The target is a co-chaperone DjlA N-terminal domain-containing protein from Myxococcota.

Target sequence: MSGYDTEALTEGQLGALIEIMFLAAFADGEFSAQEQDNFREVVSRLGDSRLTSDVLSGLMLRAAVQLEREGRSARLAAARTELQDLDARRIALALAADVAGADGIESREREQLKETARALEISDAELARLVGQA

Starting nanobody, numbered sequentially along the chain: EVQLVESGGGLVQPGGSLRLSCAASGRPFITLSIGWFRQAPGQEREFVALIFANGGRTDYSDSAKGRFTISRDNAKNTVYLQMNSLKPEDTGVYFCAANYWDGPFKVYWGQGTQVTVSS

Computed backbone of the complex, before any changes:
């Protein structure tokens, strides 16, 4: 377990976490097999009983289509609206970083994490601490 | 490997009703999350309604809430969209789409069925 406790989150907040993770993994409109494996590993480590395969398939379907229609910036703003609590936003950003692959985050992935942090109203300094030697 | 076939579209007057069907095959039906999406001419596809795998949970767009109902019949491997109080802005091609969790991520699309709302 990566140390994140999601049980206090509402279903809406939990869905927003999954969408933030999806957006981090779905860079450039691609979702490679390796990215999918990493995404599943991070979701599995959350251990939240509400994140069944049935729920995840629906959340992923909705996220993929909404991203295509509305674009990344609008979907990040929608997720921010669901994540009113700062602690929930910090969890979302940490999970996005875990999905993006902390050991070798490329320049593009790093820029996308900065965009996510700004949309979640989390400082660049805090993002640096999350993806650093933590 | 998931195949989706929509039916039930047509021409209807404002205020009328239609029921769309989405027949699914190729994977166990209970594992599929299935949604309805629509596309007006010159626009991107937009979300209308979603029914999750395991059959219980549904989500709707703001424009669909209160007017549309998504449901599934597991015995017939079919998802329905009951559309009531139709408006001209509901006009478009309605697609069903499906996803399942177990395996490489992919959204499977049907070919679409035309809905036209005009007097």

All structures and outcomes here were computed, and none has been tested experimentally.

The first candidate carried I30Y, at a CDR1 position with no steady target contact. For I30Y, predicted binding was about unchanged, and the starting design was kept. The tyrosine found no partner either, which probably explains the indifference.

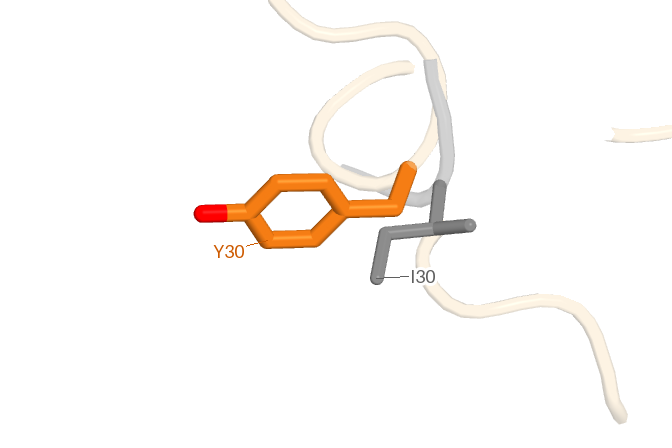
I30Y, with no target residue near enough to draw; close-ups show old side chains in gray, new ones in orange and target residues in blue. Each close-up shows one of several predicted models, with close polar atoms joined by dashes; a bond that most other predictions lack is treated as absent in the text.

N54P/R57H changed CDR2, where N54 lay against target D54 and R57 grazed target E11 and V55. The variant's predicted affinity came out behind the starting design's. Proline still packed on target D54 and histidine brushed E11, but binder W101 lost its packing on target F39 and R40. Either mutation may have shifted the binder's seating.

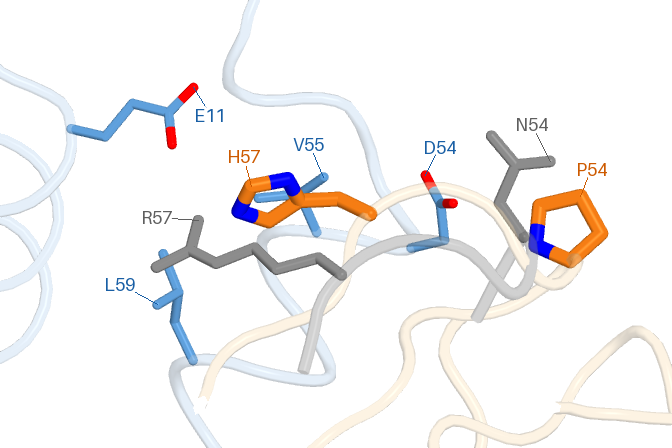
N54P/R57H with target E11, D54, V55 and L59.

A53R replaced a small CDR2 residue resting on target D54. Modelled binding seemed far weaker than for the best design so far. The arginine hydrogen-bonded to target S53 and, through its backbone, to D54, but binder S33 lost its hydrogen bonds to the target backbone at D54 and G58. The long side chain probably disturbed a close fit.

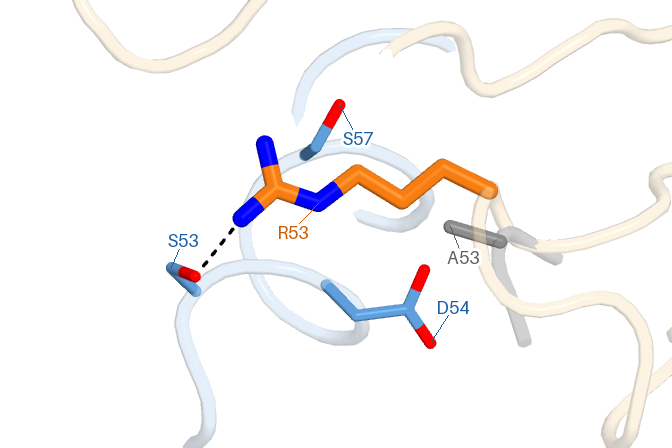
A53R with target S53, D54 and S57.

In I30T/R57G/G103D, I30 had no steady partner, R57 grazed target E11 and V55, and the backbone of G103 in CDR3 hydrogen-bonded to target R40. Predicted binding was lower. T30 and G57 made no steady contact, and D103 only skimmed target Q36 and R40. Binder positions 101 and 103 both lost their backbone bonds to R40, suggesting that the loop needed glycine's flexibility, though G103D was not tested alone.

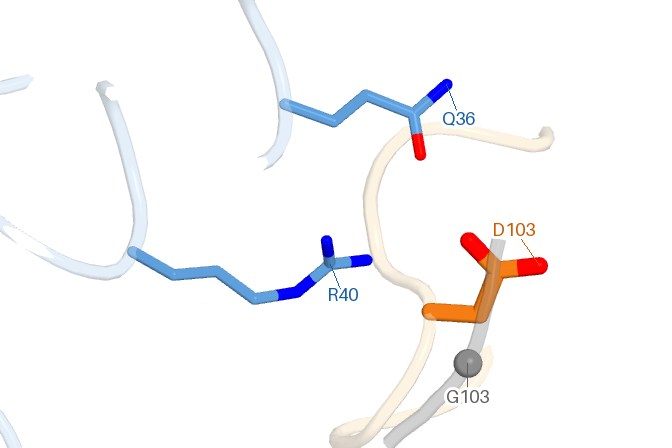
G103D with target Q36 and R40.

L50E/V107I altered CDR2's L50, which packed on target G58, and CDR3's V107, which packed on target L61. Its computed affinity came out ahead, and it became the best design so far. Both contacts survived, and E50 added a salt bridge to target R62. Framework Q43 and E44 gained hydrogen bonds to target R69, while binder S33 lost its hold on target S57 and G58. The charge pairing or isoleucine's extra nonpolar bulk could have been responsible.

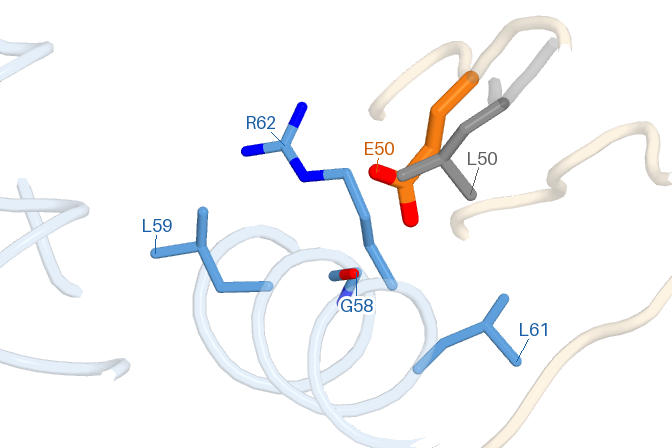
L50E with target G58, L59, L61 and R62.

F52K/N99S/Y100T involved CDR2's F52, on target V55 and G58, and CDR3's N99 and Y100, which respectively packed on and grazed target S57. Predicted binding seemed far weaker than for the best design so far. The complex could not be modelled reliably. Replacing an aromatic ring with a charge over a nonpolar patch was a plausible cause, but the mutations were not separated.

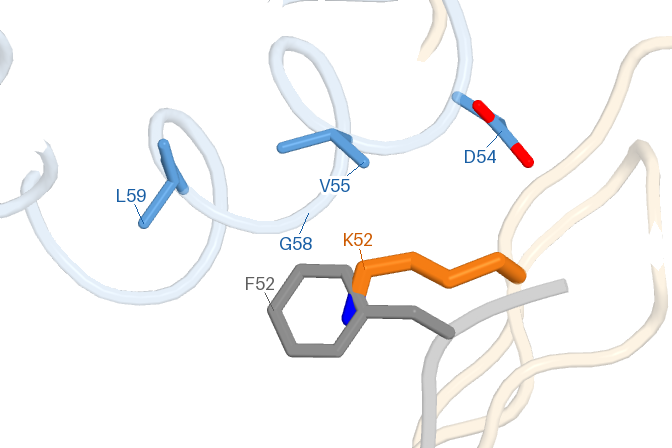
F52K with target D54, V55, G58 and L59.

G35A added a methyl group where CDR1 lightly met target L61. For G35A, computed binding was lower. Alanine made no firmer contact, while framework F37 lost target L61 and Q43 lost its bond to target R69. Even a methyl may have been too much for this space.

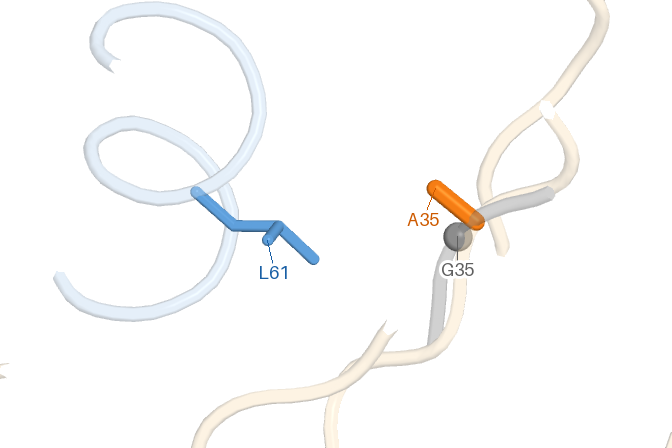
G35A with target L61.

P28D changed a CDR1 residue without a steady target contact. Its predicted affinity came out ahead, making it the best design so far. The aspartate had no partner either, and binder W101 lost a backbone hydrogen bond to target S57, so the contacts did not explain the gain.

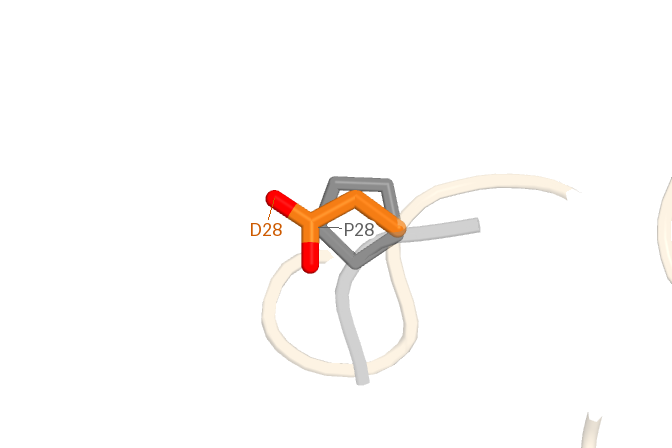
P28D, with no target residue near enough to draw.

N99Y/W101L/P104L reworked CDR3. N99 hydrogen-bonded to target S57 and packed on L61, and P104 grazed target Q36. W101 lay against target F39, R40, V43, S53, L56 and M60. Modelled binding seemed far weaker than for the best design so far, and no dependable pose emerged. Leucine probably could not fill the tryptophan's broad, largely hydrophobic site, although the other mutations may have contributed.

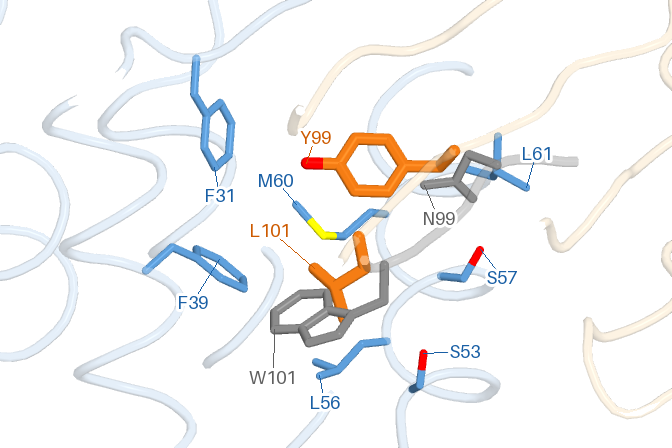
N99Y/W101L with target F31, F39, S53, L56, S57, M60 and L61.

In E50D/A98P/D102N, E50 rested on target G58, while in CDR3 A98 brushed target L61 and D102 had no steady partner. Predicted binding was much lower, and the binder could not be placed with confidence. Proline removes a backbone hydrogen-bond donor and may have distorted the base of CDR3, but its effect was not isolated.

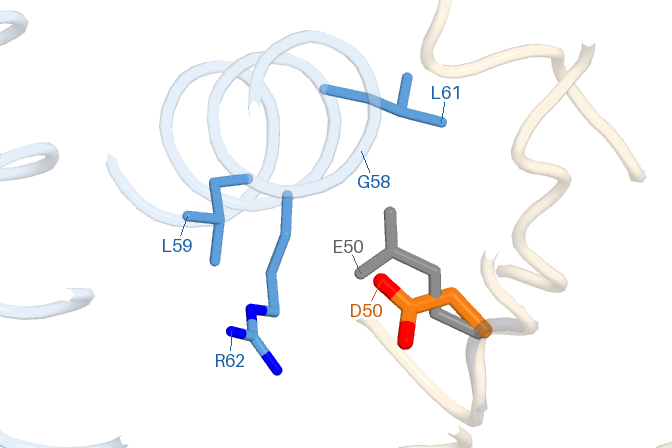
E50D with target G58, L59, L61 and R62, the variant overlaid on the earlier design's pose.

G35H/P104G changed residues that lightly touched target L61 and Q36, respectively. Its computed affinity came out far behind the best design so far. Histidine packed on target L61 and G104 skimmed F31 and Q36, but binder S33 and E44 lost hydrogen bonds to target D54 and R69. Together with G35A, this suggested crowding at position 35, though glycine may also have loosened CDR3.

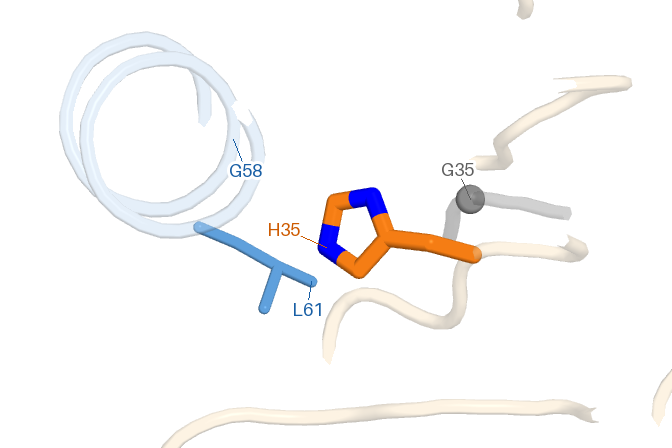
G35H with target G58 and L61.

S33G/D102E removed the CDR1 hydroxyl that bonded to target D54's backbone and lengthened an acid with no steady partner. Predicted binding seemed level with the best design so far, which was retained. G33 bonded through its backbone to target S57, perhaps compensating, and E102 remained unengaged.

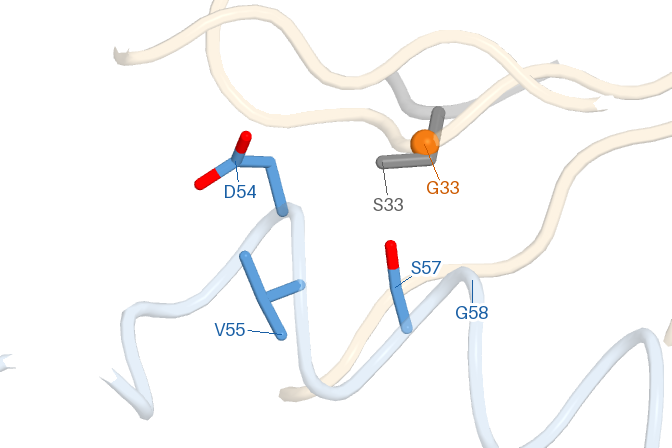
S33G with target D54, V55, S57 and G58.

E50L/N99T/D102Y restored the original leucine over target G58, replaced the asparagine that bonded to target S57 and packed on L61, and changed the unengaged D102. Predicted binding was higher, and this became the best design so far. L50 still lay on target G58, and T99 packed on S57 and L61 without the hydrogen bond. Y102 reached target S53, and binder F52 picked up target L59. Broader packing may have driven the gain, and an acid at position 50 was evidently dispensable.

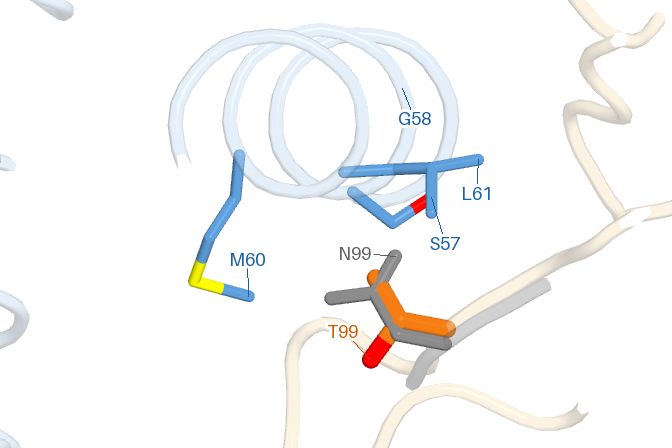
N99T with target S57, G58, M60 and L61.

L50G/D59T removed CDR2's packing side chain over target G58 and its salt bridge to target R62. The variant's modelled affinity came out far behind. The binder adopted a different pose, with G50 just reaching target L61 and V65, and T59 on target A64, V65 and E68. Losing the packing and charge pairing together probably unseated CDR2.

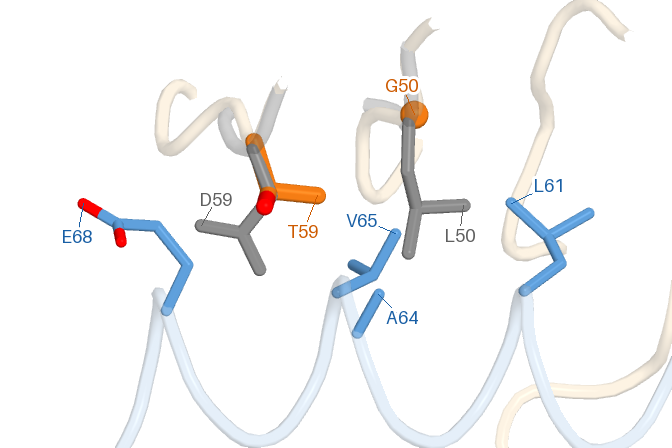
L50G/D59T with target L61, A64, V65 and E68, the old binder overlaid on the new pose.

Y102P/F105V changed CDR3's Y102, on target S53, and F105, which packed on target F31, Q36, M60 and A64 and bonded to Q36 through its backbone. Predicted binding seemed weaker than for the best design so far. P102 lay on target R40, while V105 touched target F26, F31 and M60 but lost Q36 and A64. The smaller side chains probably covered this surface less well.

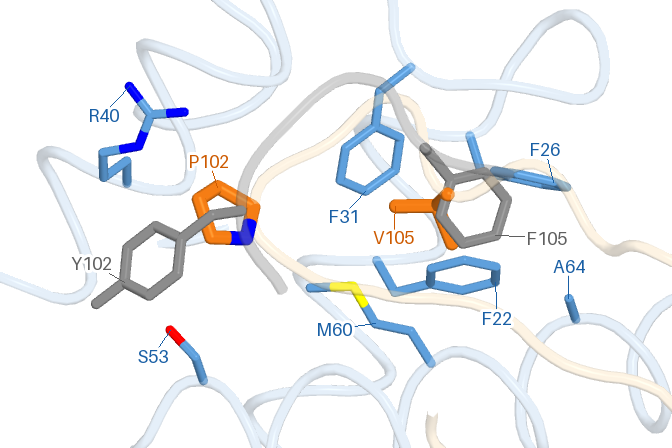
Y102P/F105V with target F22, F26, F31, R40, S53, M60 and A64.

In T31S/Y102S/G103D, CDR1's T31 grazed target D54, Y102 packed on target S53, and G103's backbone bonded to target R40. Computed binding was much lower. S31 had no steady contact, and S102 only brushed target R40. D103 formed a salt bridge with R40, but its backbone bond was gone and binder W101 lost target F39, as in the earlier G103D candidate. The charge pair apparently did not make up for the disturbed loop and missing tyrosine.

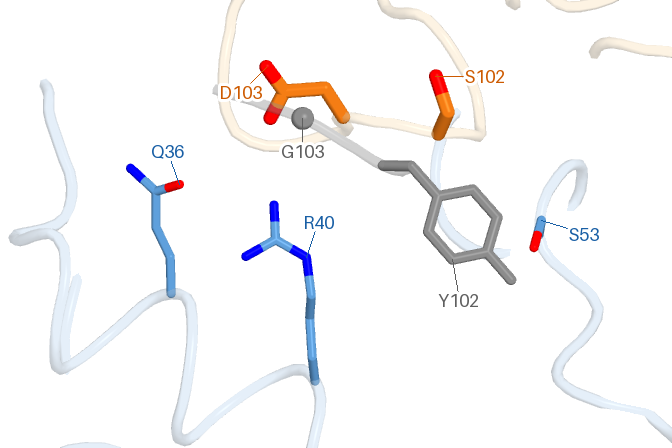
Y102S/G103D with target Q36, R40 and S53.

The best design overall came from the E50L/N99T/D102Y candidate and differed from the start by P28D/N99T/D102Y/V107I. It had a confidently modelled interface and was predicted to bind far better than the starting nanobody.

Final sequence: EVQLVESGGGLVQPGGSLRLSCAASGRDFITLSIGWFRQAPGQEREFVALIFANGGRTDYSDSAKGRFTISRDNAKNTVYLQMNSLKPEDTGVYFCAATYWYGPFKIYWGQGTQVTVSS

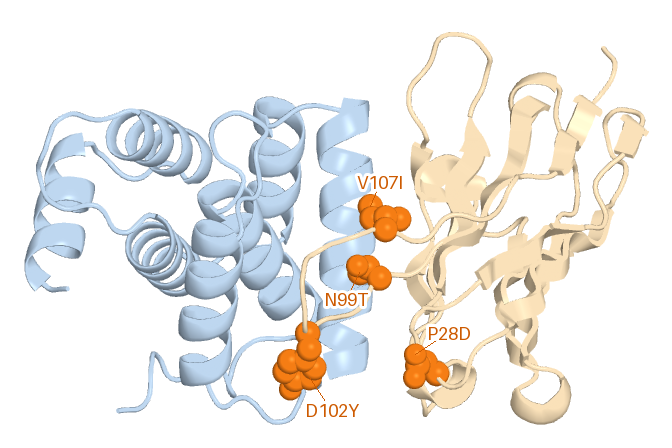
The final complex, with the target in pale blue, the binder in pale orange and the side chains that differ from the start as orange spheres.

The predictions favored broad packing on the target's helices, led by large aromatic residues in CDR3: W101 against target F39, V43, L56 and M60, and F105 against target F31, M60 and A64. Binder G103 preserved a backbone bond to target R40. The best design also placed Y102 on target S53, and T99 and I107 on target L61, though none of these was tested alone. D28 helped without any evident contact.

In CDR2, the predictions favored nonpolar L50 and F52 over the target's V55, G58 and L59 patch, with acidic D59 facing target R62. Framework F37 and W109 covered target V65, and E46 paired with target R69, but these were never varied. The predictions argued against enlarging binder G35 or putting arginine at 53 and, less directly, against shrinking the aromatics, introducing proline into these loops or placing aspartate at 103. An added hydrogen bond or salt bridge was no guarantee of better predicted binding when existing contacts were lost with it.